# Reading a minibinder's interface with ribonuclease P subunit p20

The starting design is a helical minibinder of 83 residues, modelled with its first and third helices lying against a helix and neighbouring strands of nematode ribonuclease P protein subunit p20.

Target: MAAASPAAADSFDSEEFELRKHLPPRFATRKNDVYITKRTNFGAQMARCEKLLEGQFNEIYVHGLGNAVNRAINLSLQLKRRALGSIDLDVNTSTMEMTDDLIPLVDDADFRTRSRFVSAVHIRVFRPDSPVDDY

Starting design: NEEKEEELETLELYLIVLKNMIKRFKEDLDSDDIKKSLKYIENVLKKYKSGEDVSEKELQKAFNKYAKIMEQIDKFEEDFKEQ

Structure prediction before any mutation:
Amino acid sequence: MAAASPAAADSFDSEEFELRKHLPPRFATRKNDVYITKRTNFGAQMARCEKLLEGQFNEIYVHGLGNAVNRAINLSLQLKRRALGSIDLDVNTSTMEMTDDLIPLVDDADFRTRSRFVSAVHIRVFRPDSPVDDY
Amino acid sequence: NEEKEEELETLELYLIVLKNMIKRFKEDLDSDDIKKSLKYIENVLKKYKSGEDVSEKELQKAFNKYAKIMEQIDKFEEDFKEQ
Repeated sequence: MAAASPAAADSFDSEEFELRKHLPPRFATRKNDVYITKRTNFGAQMARCEKLLEGQFNEIYVHGLGNAVNRAINLSLQLKRRALGSIDLDVNTSTMEMTDDLIPLVDDADFRTRSRFVSAVHIRVFRPDSPVDDY
Repeated sequence: NEEKEEELETLELYLIVLKNMIKRFKEDLDSDDIKKSLKYIENVLKKYKSGEDVSEKELQKAFNKYAKIMEQIDKFEEDFKEQ
């Protein structure tokens, strides 16, 4: 899939196969990992992140998968803007390969799989240490 | 203008993310349209960093190009929303 054209890899007859998509895996869950969805109110997600940073954490990790990537970026930038320079961002990306099942609907078709990718962004939202201050 | 500065900051981060995503799918997303759109976005940010004024129309066009590329990535990767 990664090296192949998506159209060539995804070609199948929907009368002969049922596509069964796998859900994306969740990343390791720490109390300061925040997974962004498009379903939740943006302001509520902001407030949750701000509570974490005001509480016991000097950093959180904001994760956006697939269609949530833009929201994760925008949320992290708003956190930075509202913090008036006391917060920085480290932006990383990843790509996950998902395998979908093609379930045969006819007797003369065999089970098949196809691959697809899910892009993700992972934004470390943190309060920088005072690197030049004395101890 | 603070709103324009915030939009340019957003666009800059969008470009970083977009380049990283496209690099990972180079063989599947390497089209002339995407290359031209990336160049346009890069030039808008370059203009801003050189101290030149970036018009609202230029900025809107850059965001539209980003949105279109992200839509192409989403179509390639398939949205998790089923059916």

On binder helix 1, E6, E9 and T10 gather around target R81, while L13, Y14 and V17 cover target I73. Farther along, N20, R24 and F25 meet the target strand from T93 to T95. Helix 3 brings Y66 to target N70 and E77 to target F117, V118 and S119.

All structures here are predicted, and every effect on binding is judged from a model's rating of the interface rather than measured. Each mutant is built on the current lead, the best design so far, and compared with it.

## The binder's tail and the contacts along both helices

What does K81Y do in the binder's C-terminal tail?

It scores below the starting design. The lysine has no steady partner, whereas the tyrosine lies against target P24, L65, G66 and V118. However, the binder shifts and its R24 loses a hydrogen bond to target T93, so the new packing may come at the expense of the existing fit.

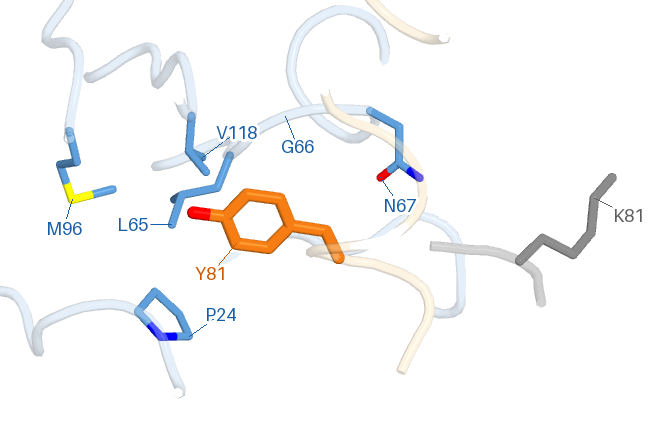
K81Y near target P24, L65, G66 and V118, with the old side chain gray, the new one orange and target residues blue. Throughout, dashed lines are the polar contacts of just the one model drawn; the text follows the consensus of the predictions, so the two can differ.

How does T10F, an aromatic ring early in helix 1, fare?

It is predicted to weaken binding sharply. The threonine touches target L77 and hydrogen-bonds to target R81, and the mutant cannot be placed with confidence. Phenylalanine is much larger and has no hydroxyl, and either difference could matter.

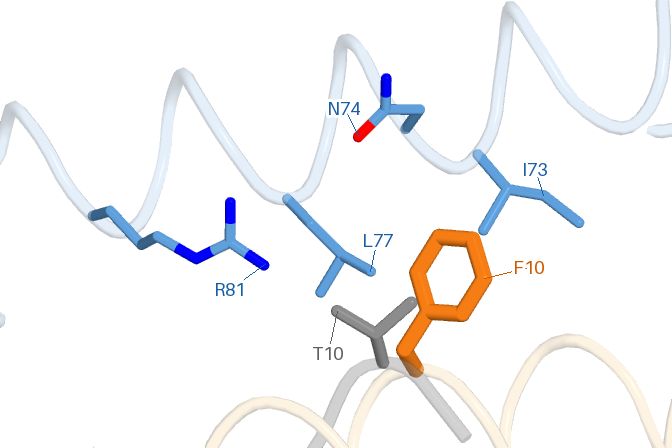
T10F with target I73, N74, L77 and R81.

What follows from E27N/D79Y, which removes acids from a loop and from helix 3?

The score is essentially unchanged. Binder position 27 makes no lasting contact with either side chain. Y79 reaches target A8 and A9, which the aspartate does not, but this brings the pair no evident benefit.

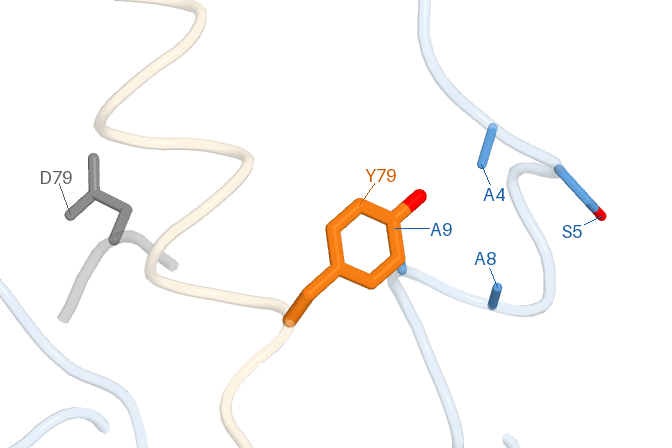
D79Y with target A4, S5, A8 and A9.

How about R24D/Y66A, with a substitution on each contacting helix?

This mutant scores far below the current lead. R24 hydrogen-bonds to target T93 and rests on S94, while the shorter aspartate bonds to T95 instead. Alanine gives up Y66's packing and hydrogen bond with target N70. In the shifted pose, binder Y14 picks up N70, but binder E9 loses its salt bridge to target R81. Neither substitution can be blamed alone.

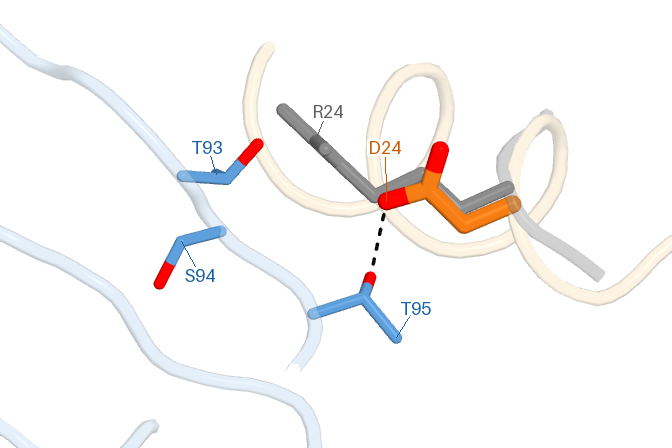
R24D with target T93, S94 and T95.

What happens when Y14V/F76N replaces two aromatic residues?

Predicted binding is much weaker, and no reliable pose emerges. Valine lacks the reach and the hydroxyl with which Y14 covers target I73 and bonds to N74. Binder F76 has no steady target contact, but it might support the binder's own fold, so the cause remains open.

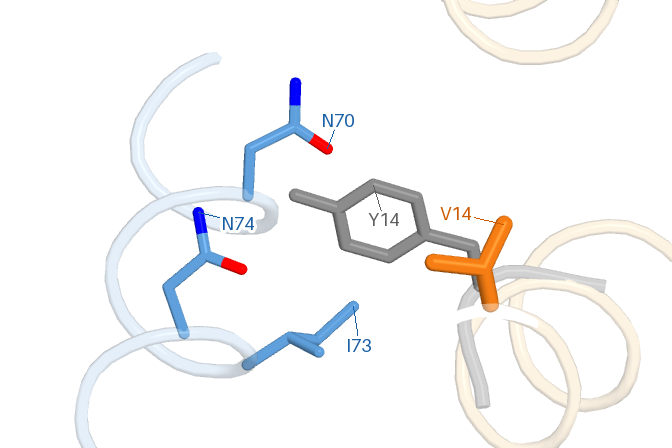
Y14V with target N70, I73 and N74.

What is the effect of reversing a charge on helix 3 with E77R?

It scores below the current lead. The glutamate lies along target F117, V118 and S119, hydrogen-bonding to the serine's backbone and side chain. Of these, arginine keeps only F117, and as the binder shifts, its M21 leaves target V69. A long, positive side chain seems a poor match for this strand.

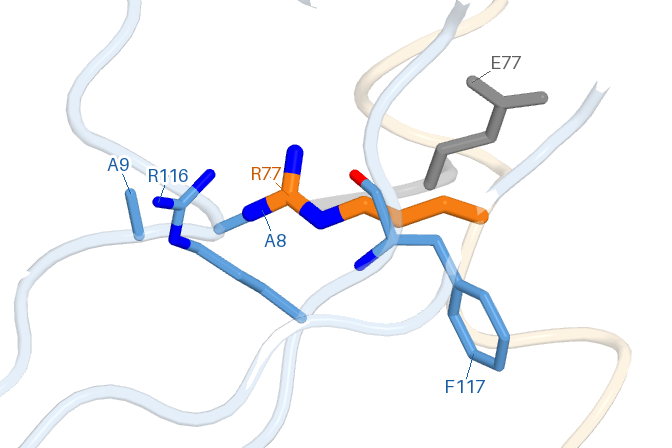
E77R with target A8, A9, R116 and F117.

Where does T10N, a polar exchange in helix 1, leave the design?

It scores far lower, with no dependable placement on the target. Asparagine can form hydrogen bonds, so polarity alone is evidently insufficient. Threonine's compact, branched shape may be what lets it touch target L77 while bonding to R81.

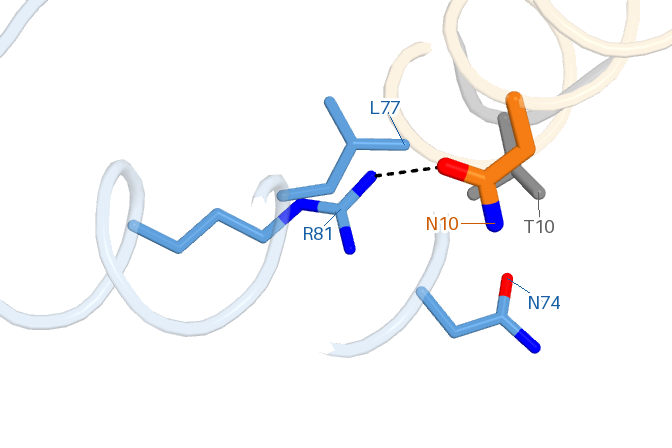
T10N with target N74, L77 and R81.

And the neighbouring charge reversal, E9K?

It is predicted to weaken binding greatly. E9 forms salt bridges with target K80 and R81 and also touches L77. Lysine would bring positive charge to this already positive patch, a likely reason why the mutant's pose is uncertain.

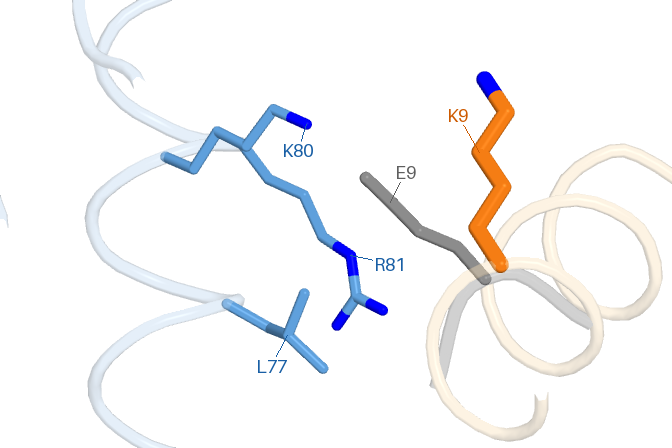
E9K overlaid on the earlier pose, with target L77, K80 and R81.

What does Y66L, an aliphatic residue for an aromatic one on helix 3, do?

The mutant falls far below the current lead and has no trustworthy pose. Tyrosine both packs against target N70 and hydrogen-bonds to it, whereas leucine offers neither a flat ring nor a hydroxyl. This suggests that Y66A could account for at least part of the loss with R24D/Y66A.

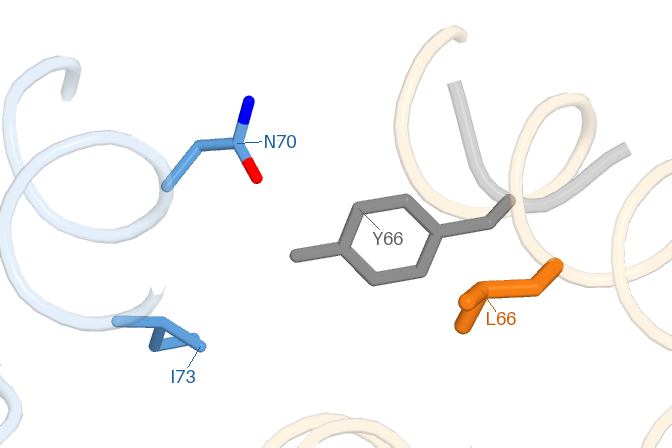
Y66L with target N70 and I73.

## The target's strands and the helix beside them

How does N20L/E77Y, which makes both helices more hydrophobic, compare?

It is predicted to strengthen binding and becomes the current lead. N20 touches only target T93, while leucine also reaches V91. Y77 stays along target F117, V118 and S119, trading the glutamate's hydrogen bonds to S119 for one to T95. The pose shifts, and binder M21 gains target T93. Greater nonpolar coverage of the strands plausibly helps, though the credit belongs to the pair.

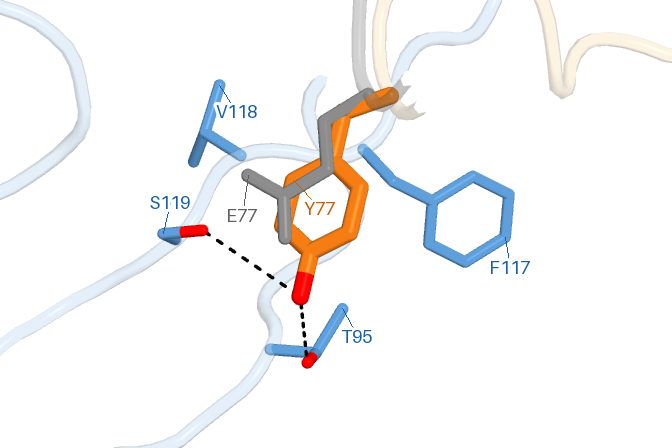
E77Y with target T95, F117, V118 and S119.

What does T10F do on this new background?

It scores far below the current lead. The ring rests on target L77 but cannot keep threonine's hydrogen bond to R81. Binder E6 swaps its backbone hydrogen bond to R81 for a salt bridge, and binder E9 loses its own bridge. The added bulk appears to disturb the whole cluster.

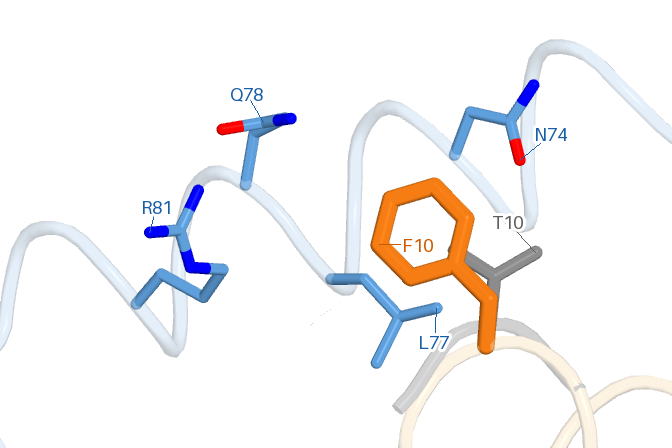
T10F with target N74, L77, Q78 and R81.

What comes of V17N, an amide in the middle of helix 1?

Binding is predicted to weaken. Valine sits against target I73, but the mutant adopts a different pose, with the asparagine beside target F27 and Y35. Burying a polar group against isoleucine is probably costly enough to disfavor the original arrangement.

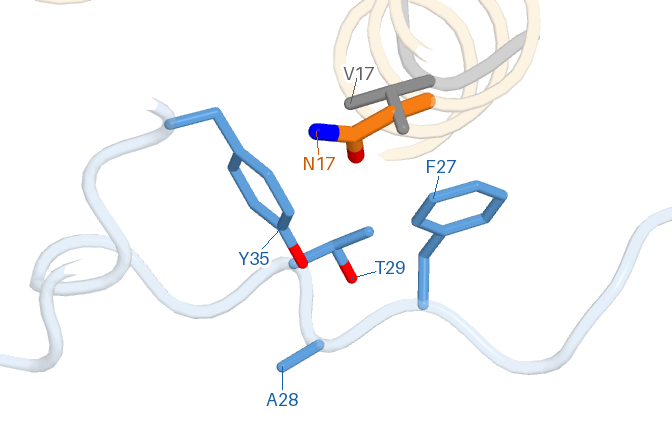
V17N with target F27, A28, T29 and Y35.

How does the binder respond to T10H/I73L?

It scores far below the current lead, and its position on the target is unresolved. Histidine puts a ring where threonine fits against target L77 and R81. The binder's own I73 makes no steady target contact. Earlier results make position 10 the likelier cause, but this pair does not isolate it.

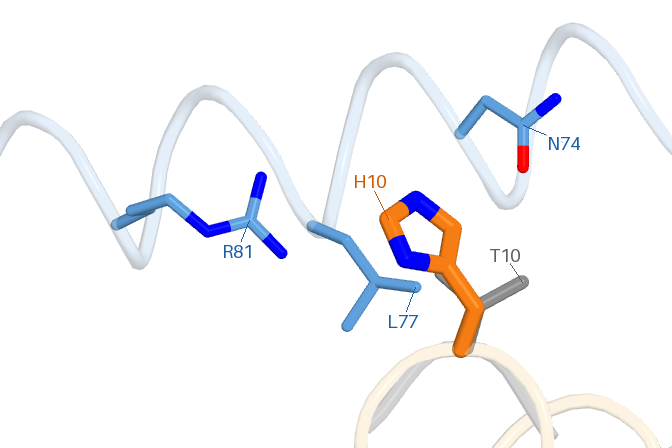
T10H with target N74, L77 and R81.

What about E82G, near the very end of the binder?

This mutant scores above the current lead and replaces it. The glutamate has no regular partner, and glycine only grazes target F117, so contacts hardly explain the gain. A more flexible or less negative tail is a possible reason.

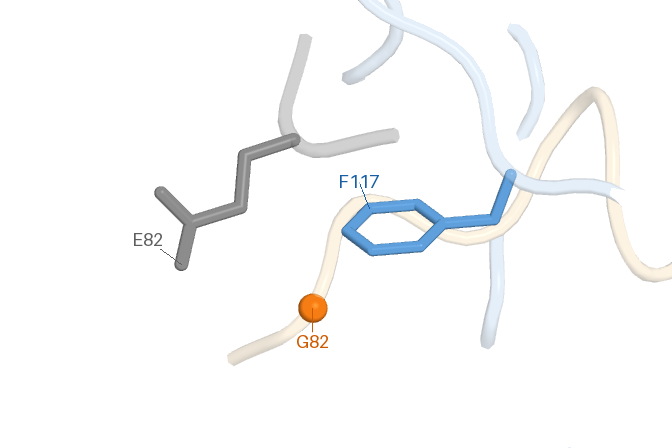
E82G with target F117.

What happens when T10H/K81Y combines substitutions in helix 1 and the tail?

The pair is predicted to weaken binding substantially. H10 touches target L77 without bonding to R81, and binder E6 exchanges its backbone bond to R81 for a salt bridge. In the tail, K81's salt bridge with target D10 gives way to tyrosine packing on target T95 and F117, and binder F80 loses F117. Either end could contribute to the drop.

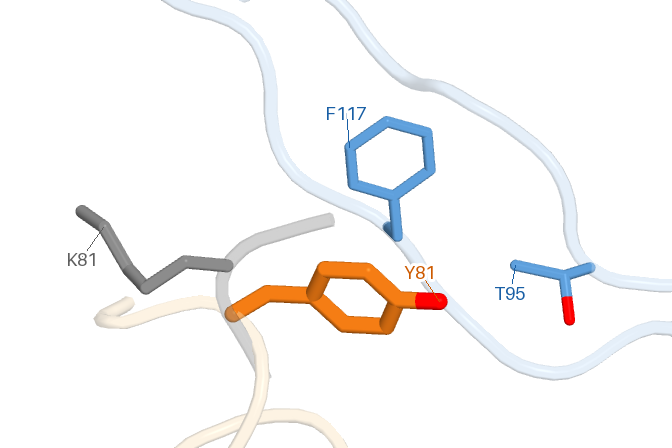
K81Y with target T95 and F117.

How does Y77V, a smaller side chain on helix 3, fare?

It is predicted to strengthen binding and is carried forward. In the current lead, Y77 spans target T95, F117, V118 and S119, with a backbone hydrogen bond to F117. Valine touches just F117 and V118. Fewer contacts would not explain a gain, but a compact nonpolar group may sit more comfortably here than tyrosine or arginine.

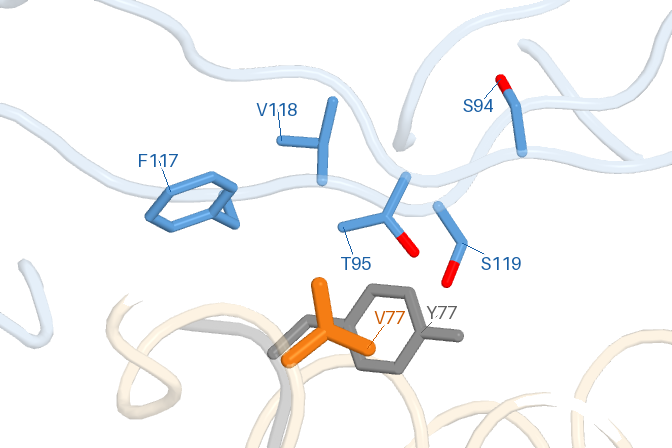
Y77V with target S94, T95, F117, V118 and S119.

What does D74Q/K81Y do along helix 3 and the tail?

It scores about level with the current lead, which stays. D74 only brushes target S119, while the longer glutamine packs against it and bonds to its backbone. Y81 covers target T95 and F117, where lysine now makes only glancing contact with F117. These additions yield no net gain, though opposing effects could cancel.

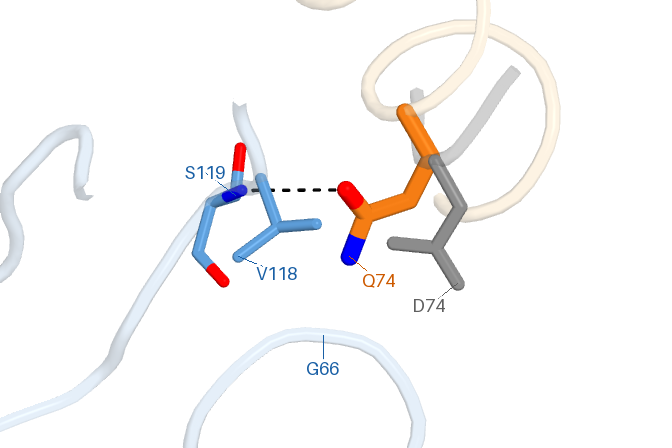
D74Q with target G66, V118 and S119.

## Helix 1 around target L77

With valine now at binder position 77, what does T10F do?

It scores below the current lead, by a smaller margin than in its earlier comparisons. The ring lies against target L77 and Q78, but threonine's hydrogen bond to R81 is gone. Binder E6 loses its backbone bond to R81 and bonds to Q78, while binder L13 leaves target L77. Again, the ring seems to displace useful contacts.

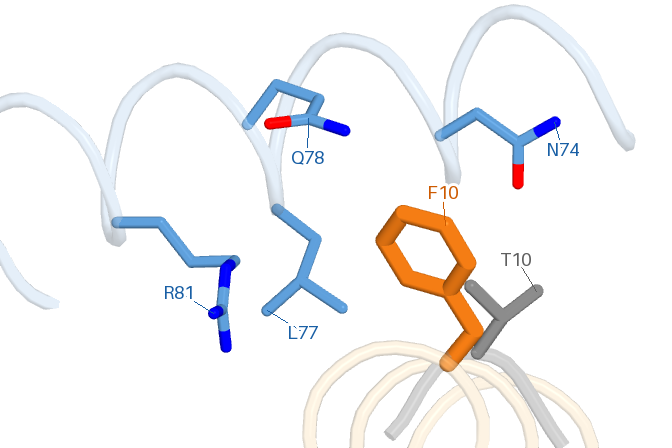
T10F with target N74, L77, Q78 and R81.

What is the effect of L13I, which moves a branch point in helix 1?

Predicted binding stays about the same, and the substitution is not kept. Isoleucine retains leucine's contacts with target I73 and L77 but loses V91. Binder I16 takes up V91 and binder L20 reaches target N92, which may compensate.

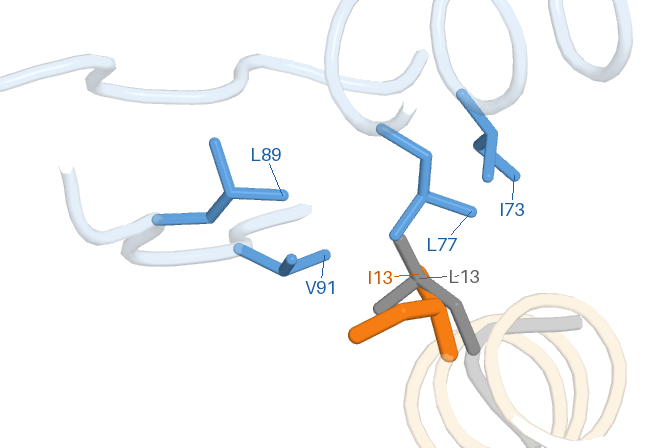
L13I with target I73, L77, L89 and V91.

## What the target asks of a binder

The best design overall carries N20L/E77V/E82G relative to the start. It scores far above the starting design, and its interface is predicted with confidence.

Final design: NEEKEEELETLELYLIVLKLMIKRFKEDLDSDDIKKSLKYIENVLKKYKSGEDVSEKELQKAFNKYAKIMEQIDKFVEDFKGQ

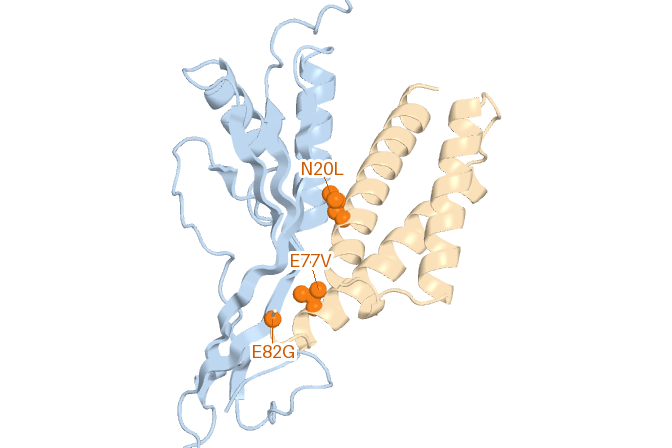
The final complex, with the target pale blue, the binder pale orange and side chains that differ from the start as orange spheres.

Around target R81, the predictions favor an acid at binder position 9 and threonine at 10, supported by the backbone of E6. Lysine at 9 is disfavored, and every mutant with phenylalanine, asparagine or histidine at 10 scores lower.

Against target I73 and L77, they favor aliphatic side chains: leucine or isoleucine at binder position 13, and valine rather than asparagine at 17. Target N70 and N74 pair with binder Y66 and Y14, whose rings pack while also offering hydroxyls. The evidence is direct for Y66, whereas Y14 and R24 are changed only in pairs.

Along the strands, the favored design places L20, M21 and R24 around target T93, and a small hydrophobic residue at 77 against target F117 and V118. Arginine is to be avoided at 77. In the binder's tail, the predictions favor glycine at 82, while no mutant with tyrosine at 79 or 81 improves on its lead, despite the new contacts.